Mutating a nanobody against NADH-quinone oxidoreductase subunit C

The target is NADH-quinone oxidoreductase subunit C from a Lachnospiraceae bacterium.

Target sequence: MRENYELTVIDCSELAGCALNMRRENARLVQICAVSIPDGYELSYSFAKEYEFINYRIVINENDKVVSIGDIYPGAVFYENEMKELFGVNIESMYLDYNNKLYKIETETPFKK

Starting nanobody, numbered sequentially along the chain: QVQLQESGGGLVQAGGSLRLSCAASGNPSYILLMGWYRQAPGKERELVASILKKGNTRYADSVKGRFTISRDNAKNTVYLQMNSLKPEDTAVYYCAAARRVSLGSWGEYESEYEYWGQGTQVTVSS

Predicted starting complex, target first:
Amino acid sequence: MRENYELTVIDCSELAGCALNMRRENARLVQICAVSIPDGYELSYSFAKEYEFINYRIVINENDKVVSIGDIYPGAVFYENEMKELFGVNIESMYLDYNNKLYKIETETPFKK
Amino acid sequence: QVQLQESGGGLVQAGGSLRLSCAASGNPSYILLMGWYRQAPGKERELVASILKKGNTRYADSVKGRFTISRDNAKNTVYLQMNSLKPEDTAVYYCAAARRVSLGSWGEYESEYEYWGQGTQVTVSS
């Protein structure tokens, strides 16, 4: 019985941050489901931790780019390759760039003095 | 609300061929996954083949090389071409469909399918 079900619809730009938070909380990536909608897909990323089943849903169209979470959850790469092959989803690598939001979020700049 | 109608079943001698069709109606444009299952007398229903809207396919080992699943998205119809039929292929064949797809395991589990046809009998005589 699924008692502690959560579903949060997010913008696709928020996905990497949500995955990082799930990793910090020791959640496992359980599955990714796709549902066809008129102009694209709903993609639901399901995570599980001790008592909870946590879902993040993004709604995408043909022009949307989805940042890979494979650097956070290596097992996601298999699902992401299927998303590309089966549905034509634009998967972008997470990469370090001084102007990239993800790099700046992950970088620490401690004072040396 | 999706309804599935199978056709093309019948009696055929071993080594022969049949082509099954399954037409989807009732707002079928959201169907991502279609498949064929079969159930022989006294046995559990088992997967034969699955196909995604984009054309990717999966087959049970027992039918690989003999059966071909295909779909015509414009007609919302899935087909099963069955060649080199054997007496052990005798079963009721069911068309199935789903709007939701679980990545990695798509088309592998009967519980994934949301809609089912009434079935069509295929009998292969020796």
């Amino acid at each position: 019985m699924r008692e502690n079900y959560e579903l949060t619809v997010i913008d696709c730009s928020e996905l990497a941050g949500c995955a990082l938070n799930m990793r910090r909380e020791n959640a496992r990536l359980v599955q990714i489901c796709a549902v066809s909608i008129p102009d694209g897909y709903e993609l639901s990323y399901s995570f599980a931790k001790e008592y909870e089943f946590i879902n993040y849903r993004i709604v995408i169209n043909e022009n949307d780019k989805v940042v890979s979470i494979g650097d956070i959850y290596p097992g996601a790469v298999f699902y992401e390759n299927e998303m590309k092959e089966l549905f034509g989803v634009n998967i972008e690598s997470m990469y370090l760039d001084y102007n990239n939001k993800l790099y700046k979020i992950e970088t620490e700049t401690p004072f040396k003095k | 609300q999706v309804q599935l109608q199978e056709s093309g079943g019948g009696l055929v001698q071993a080594g022969g061929s049949l082509r099954l069709s399954c037409a989807a109606s009732g707002n079928p444009s959201y169907i991502l996954l279609m498949g064929w299952y079969r159930q022989a007398p006294g046995k559990e229903r088992e997967l034969v083949a699955s196909i995604l809207k984009k054309g990717n396919t999966r087959y049970a080992d027992s039918v690989k090389g003999r059966f071909t699943i295909s779909r015509d998205n414009a007609k919302n119809t899935v087909y099963l071409q069955m060649n080199s039929l054997k007496p052990e292929d005798t079963a009721v064949y069911y068309c199935a469909a789903a709007r939701r797809v679980s990545l990695g395991s798509w088309g592998e589990y009967e519980s994934e399918y949301e809609y089912w046809g009434q079935g069509t009998q295929v009998t292969v005589s020796s």

Every structure and outcome here is computed, and none comes from a binding measurement.

Problem. The starting nanobody is our baseline. In its CDR1, Y30 lies against target S36, I37 and P38, and L32 against target V35, S36 and F87. What does Y30F/L32Y do?

Solution. Predicted affinity holds about level, and the baseline stays. F30 keeps the same neighbors, so the hydroxyl seems dispensable. Y32 gives up V35 and S36 but hydrogen-bonds to the target's L86 backbone, perhaps an even trade.

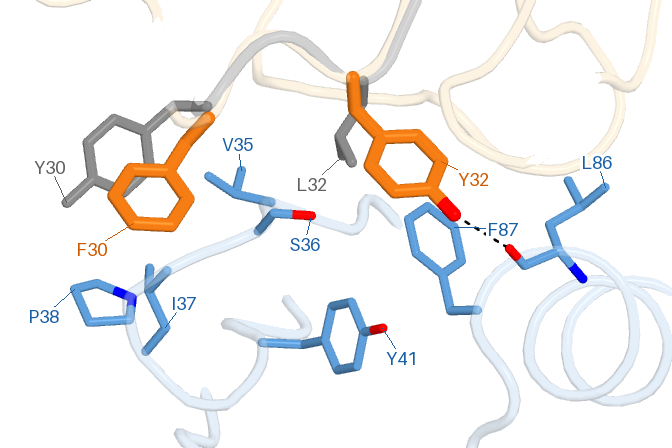
Y30F/L32Y near target S36, P38 and F87, with old side chains gray, new ones orange and target residues blue. Here and below, any dashes link polar atoms that lie close in one sampled model; the text goes by what most predictions agree on, which may be fewer bonds.

Problem. Binder R58 in CDR2 grazes target E82, and S102 in CDR3 grazes target Q31, I32 and C33. What if both change along with that pair, in Y30F/L32Y/R58D/S102V?

Solution. Predicted affinity falls, and the variant has no reliable placement. Since the first pair was tolerated, suspicion goes to the additions; aspartate may repel E82.

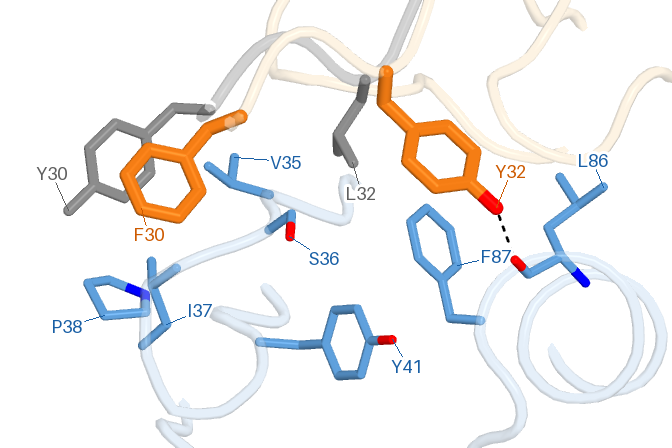
Y30F/L32Y beside target S36, P38 and F87.

Problem. Binder R100 rests against target C33 and V35, while R99 skims A34 through S36. How does Y30G/L32K/R99E/R100E, which also changes both CDR1 contacts, fare?

Solution. Predicted affinity falls steeply, leaving no trustworthy complex. Losing a ring and placing charges against largely nonpolar neighbors could each contribute.

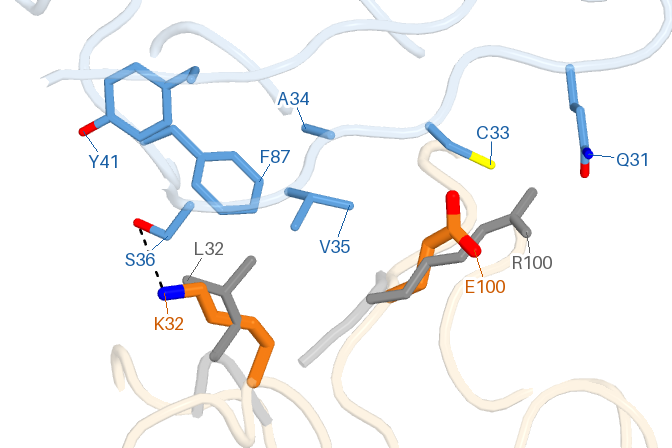
L32K/R100E with target C33, V35 and F87.

Problem. The backbone of binder G104 hydrogen-bonds to target E82, and Y30 covers target S36 through P38. What follows from Y30R/G104E?

Solution. There is a large fall in predicted affinity, and the binding mode is uncertain. Position 104 may lack room for a side chain, though Y30R could share the blame.

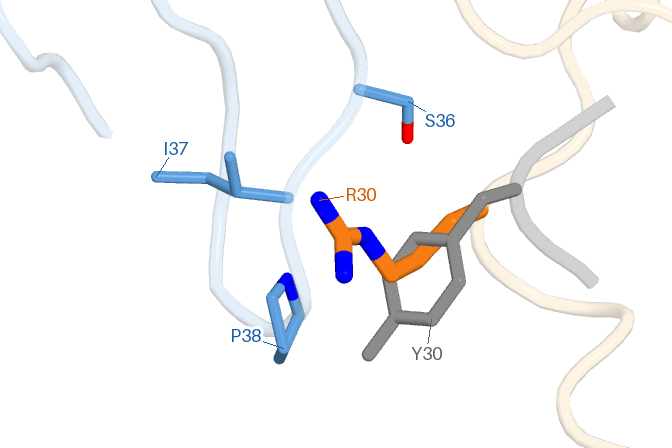
Y30R next to target S36, I37 and P38.

Problem. N56I/G104N changes the same glycine, together with a CDR2 asparagine that brushes target L86. What should we expect?

Solution. Again predicted affinity falls sharply, without a dependable structure. Charged and neutral replacements of G104 have both accompanied losses, suggesting a need for glycine's small size or flexibility, although neither came alone.

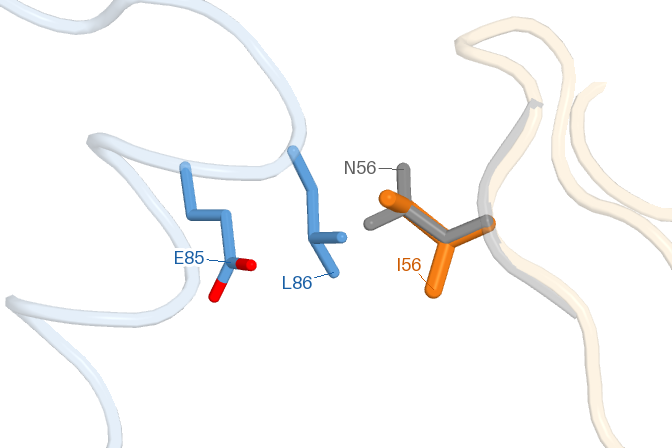
N56I near target E85 and L86, with the variant laid onto the baseline's pose.

Problem. Y30A/R99W removes the ring beside target P38 and adds one where R99 skims target V35. Does moving the bulk matter?

Solution. Predicted affinity falls. The variant cannot be placed with confidence, so lost contact at 30 and crowding at 99 remain guesses.

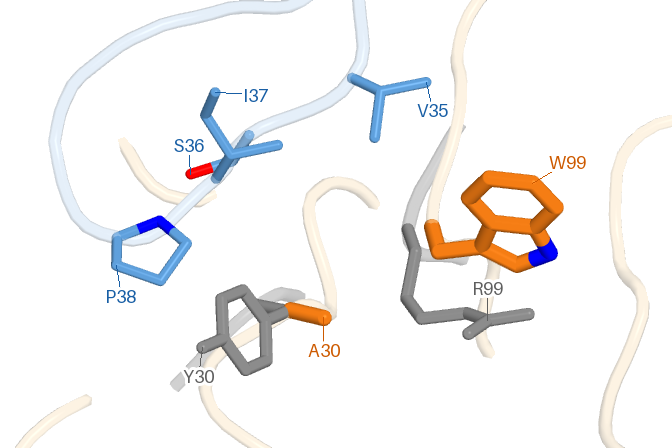
Y30A/R99W alongside target V35 through P38.

Problem. Binder L103 pairs its backbone with target I32 and nestles among I32, Y79, M83 and F87. What does Y30F/R100S/S102L/L103E do, changing this leucine, the ring at 30 and both neighbors of target C33?

Solution. Predicted affinity falls a long way, and no convincing pose emerges. Burying glutamate in a hydrophobic pocket is the likeliest cost among these mutations.

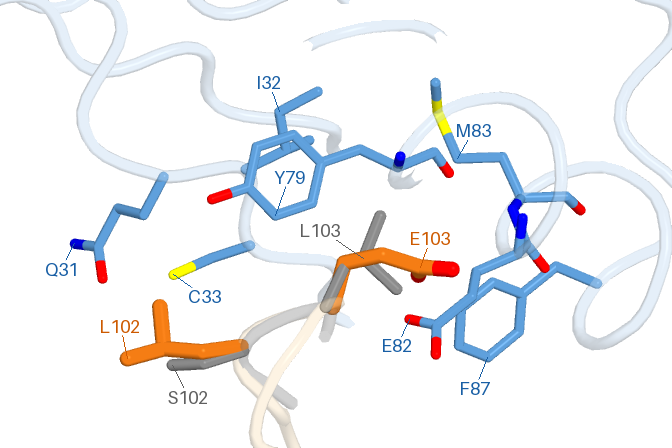
S102L/L103E with target Q31, I32, Y79, M83 and F87, the variant laid onto the baseline's pose.

Problem. Y30R/R99K/R100L/G104N alters the contact with target P38, both arginines along the target's C33 to S36 strand, and the glycine bonded to E82. What happens?

Solution. The fall in predicted affinity is large, with the pose unresolved. Y30R and G104N each appeared in earlier losses, so we learn little about 99 and 100.

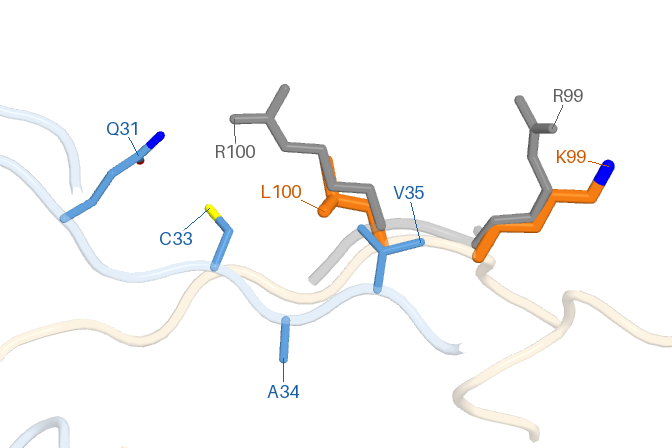
R99K/R100L beside target Q31, C33, A34 and V35.

Problem. In CDR2, L52 and K54 both touch target L86, and K54 hydrogen-bonds to the target's E85 backbone. How does the conservative L52I/K54R compare?

Solution. Predicted affinity rises, and this variant becomes the baseline. I52 still meets L86, while R54 loses the E85 bond but lies against both L86 and F87. Arginine's longer reach may cover this helix end better, though the mutations are not separated.

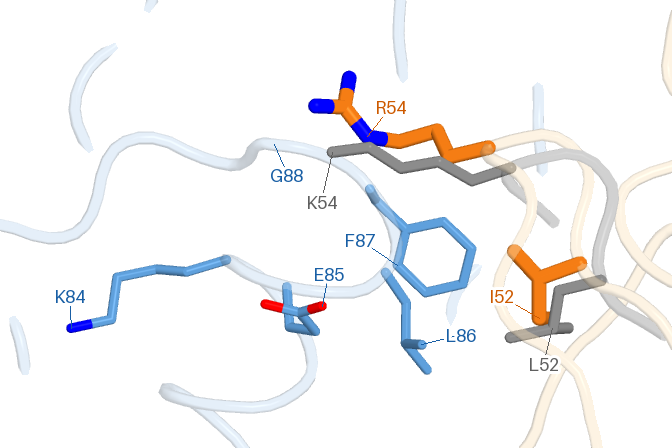
L52I/K54R near target E85, L86 and F87.

Problem. Binder S29 has no steady partner, R99 and S102 graze the target strand, and R100 leans on its C33 and V35. What does S29D/R99Y/R100A/S102I bring?

Solution. Predicted affinity rises again, and all four mutations join the baseline. I102 settles against target Q31, Y99 and A100 touch the strand lightly, and D29 stays free. Added nonpolar contact or reduced positive charge might help. In this baseline, binder R54 hydrogen-bonds to the target's F87 backbone and R58 forms a salt bridge with target E82.

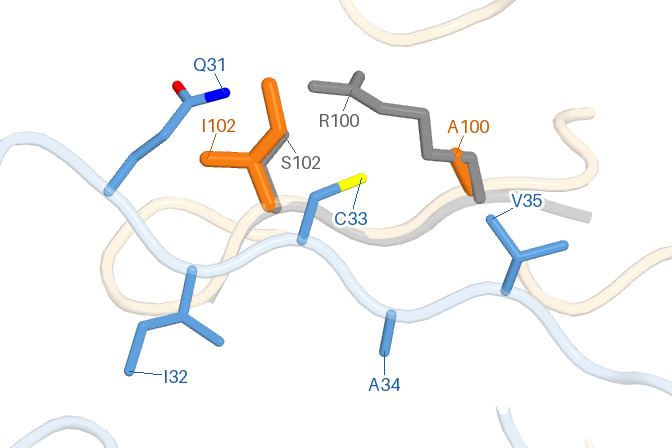
R100A/S102I along target Q31 through V35.

Problem. R54K/Y99K/I102S/S105G replaces the residues at target F87 and Q31, the tyrosine skimming target V35, and a serine with no steady contact. Which way does it go?

Solution. Predicted affinity falls. S102 still meets Q31, K99 remains peripheral and G105 is free, but K54 only brushes target E85 through G88. The lost F87 backbone bond is a plausible cause.

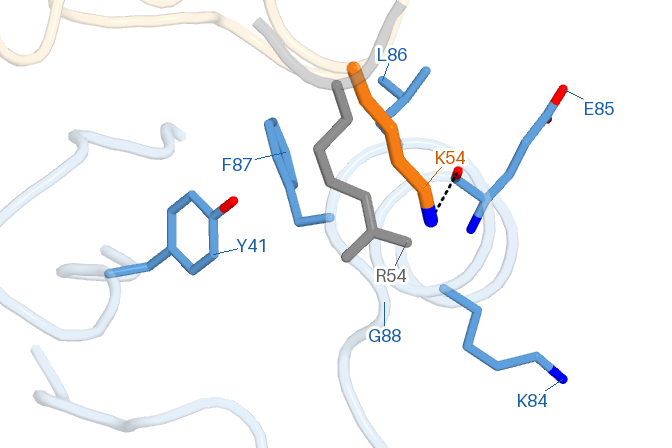
R54K beside target E85 through G88.

Problem. Binder Y30 covers target S36 through P38, I52 brushes L86 and F87, R58 pairs with E82, and Y99 skims the strand. What about Y30F/I52L/R58L/Y99I?

Solution. Predicted affinity falls heavily. F30 keeps its contacts, L52 meets L86, and I99 gains V35 contact and a backbone bond with S36. However, L58 cannot form the salt bridge, and R54 loses its F87 bond. Those polar links probably outweigh the gains.

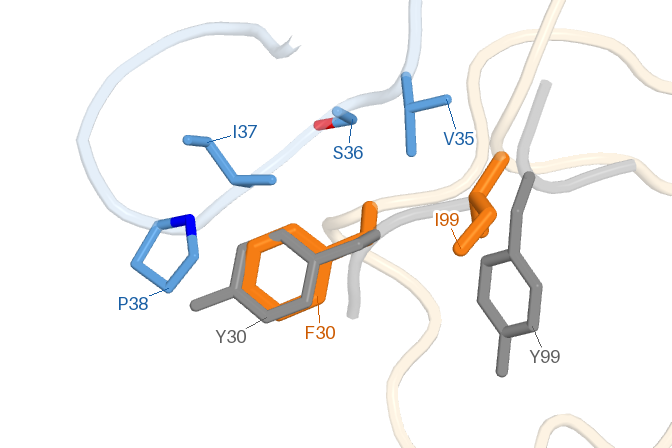
Y30F/Y99I with target V35 through P38.

Problem. Y30N/K53R swaps the ring over target S36 through P38 for an amide and lengthens a CDR2 residue that grazes S36. What is the net effect?

Solution. Predicted affinity is essentially unchanged, so the baseline stands. R53 hydrogen-bonds to S36, but N30 touches only S36, binder L32 leaves target V35, and R54 loses its F87 bond. Gains and losses appear to cancel.

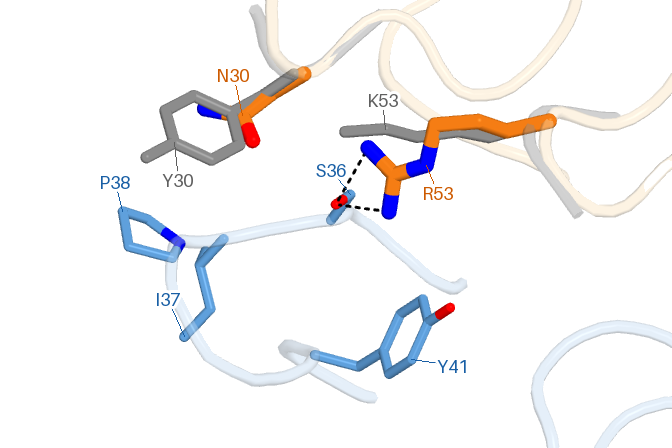
Y30N/K53R near target S36, P38 and Y41.

Problem. Binder L32 contacts target A34, V35, S36 and F87, whereas S105 and E108 in CDR3 have no steady partners. How does Y30N/L32N/S105T/E108L fare, with the ring at 30 also replaced?

Solution. Predicted affinity falls. N30 touches S36 and I37, T105 and L108 remain free, and R54 loses its F87 bond. N32 hydrogen-bonds to S36 but abandons leucine's nonpolar contacts, probably a poor exchange.

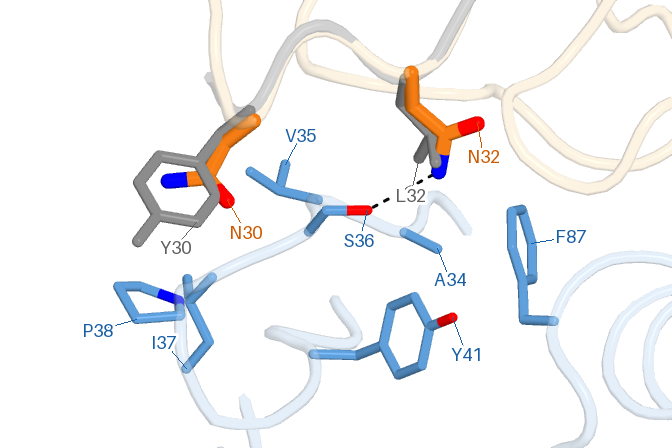
Y30N/L32N beside target V35, S36, I37 and F87.

Problem. Y99T/L103W shrinks a residue skimming the target strand and enlarges the one among target I32, Y79, M83 and F87. How does the target respond?

Solution. Predicted affinity falls far, and no pose is credible. Tryptophan may overfill the pocket, although Y99T is not excluded.

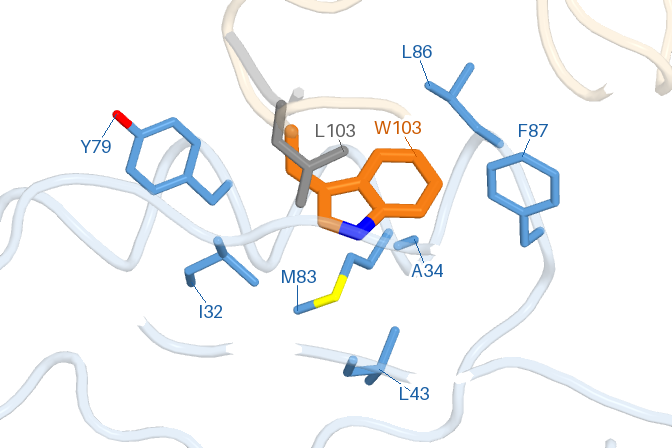
L103W among target I32, Y79, M83 and F87.

Problem. Y30N/K53R/A98S/S105T revisits the two positions beside target S36 and adds two in CDR3 that lack steady contact. What do you expect?

Solution. Predicted affinity rises, making this the baseline. N30 hydrogen-bonds to target S36 through backbone and side chain while touching I37 and P38. R53 bonds to target S36 and Y41, and Y99 gains a backbone bond with S36, though L32 leaves V35. Since Y30N/K53R alone was neutral, S98 or T105 may help by shaping the loop; neither has a contact that explains it.

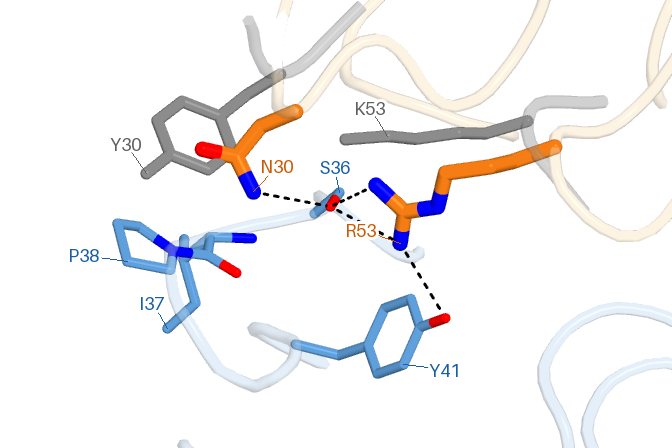
Y30N/K53R with target S36, I37, P38 and Y41.

Problem. Binder N30 now bonds to target S36, and L32 sits against target S36, Y41 and F87. What do the aromatics of N30W/L32F do?

Solution. Predicted affinity falls markedly. F32 adds contact with target L86, but W30 touches only P38, and R53 loses its bond to Y41. The bulk probably disrupts the hydrogen-bond network around S36.

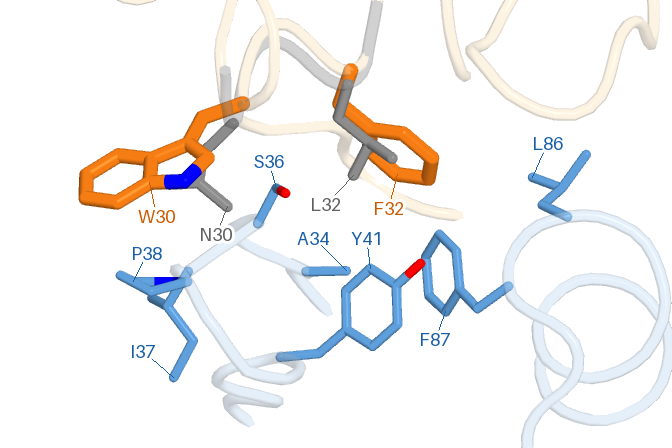
N30W/L32F near target S36, P38, Y41 and F87.

Problem. Binder N56 hydrogen-bonds to target E85 and touches L86, I102 meets target Q31, L32 lies by Y41, and L103 fills its pocket. What comes of L32I/N56K/I102F/L103T?

Solution. Predicted affinity falls substantially, although K56 forms a salt bridge with E85 and F102 adds target C33. T103 keeps the backbone pairing but loses M83 and F87, suggesting an underfilled pocket. Binder I32 also loses Y41, and N30 its side-chain bond to S36.

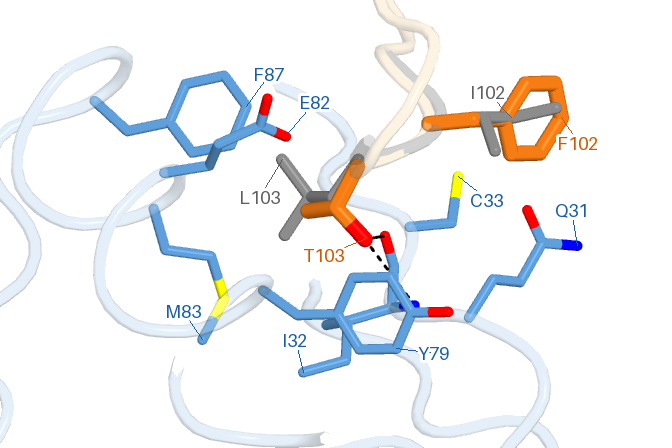
I102F/L103T with target Q31, C33, Y79, M83 and F87.

Problem. L32Q/R58S puts neutral polar residues where leucine meets target S36, Y41 and F87 and arginine pairs with target E82. What is the result?

Solution. Predicted affinity falls severely, and the complex has no reliable pose. Losing either the nonpolar contact or the salt bridge would fit earlier variants.

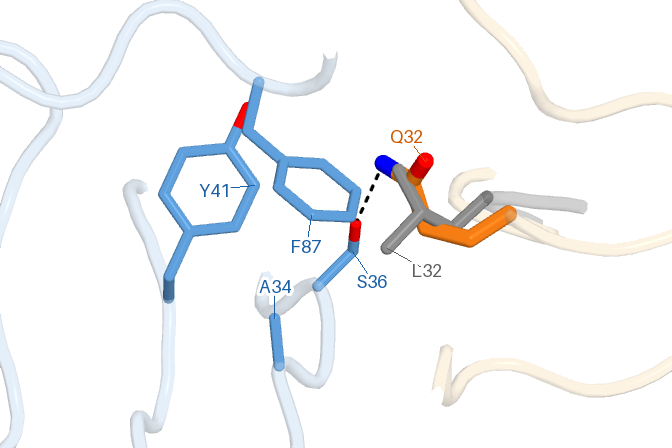
L32Q beside target A34, S36, Y41 and F87.

The best design is therefore the last baseline, S29D/Y30N/L52I/K53R/K54R/A98S/R99Y/R100A/S102I/S105T. Its predicted affinity is far above the start's, and its interface is modelled with confidence.

Final nanobody: QVQLQESGGGLVQAGGSLRLSCAASGNPDNILLMGWYRQAPGKERELVASIIRRGNTRYADSVKGRFTISRDNAKNTVYLQMNSLKPEDTAVYYCAASYAVILGTWGEYESEYEYWGQGTQVTVSS

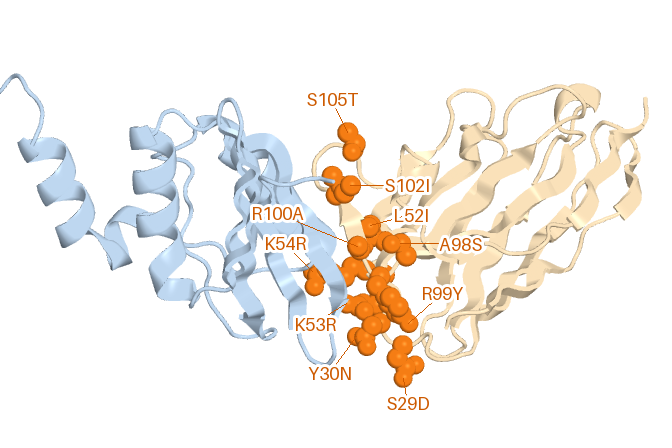
The final complex, with the target pale blue, the binder pale orange and side chains that differ from the start as orange spheres.

What does this target want? The predictions favor a CDR3 that runs along its exposed strand, with the backbones of binder Y99, V101 and L103 bonded to target S36, A34 and I32. They favor leucine at 103, in the pocket of target I32, Y79, M83 and F87, and glycine at 104, beside E82. Binder L32, I52, V101 and W106 supply nonpolar cover for target L86 and F87, with R54 also against F87 and I102 against Q31.

Around that core, the predictions favor well-placed polar groups: binder N30 and R53 at target S36, R53 also at Y41, N56 at E85, and R58 at E82. They disfavor charged, smaller or much larger residues at 103, side chains at 104, polar replacements for leucine 32, loss of arginine 58, and added bulk once the S36 network has formed. Because mutations always came in groups, each single-position preference remains an inference.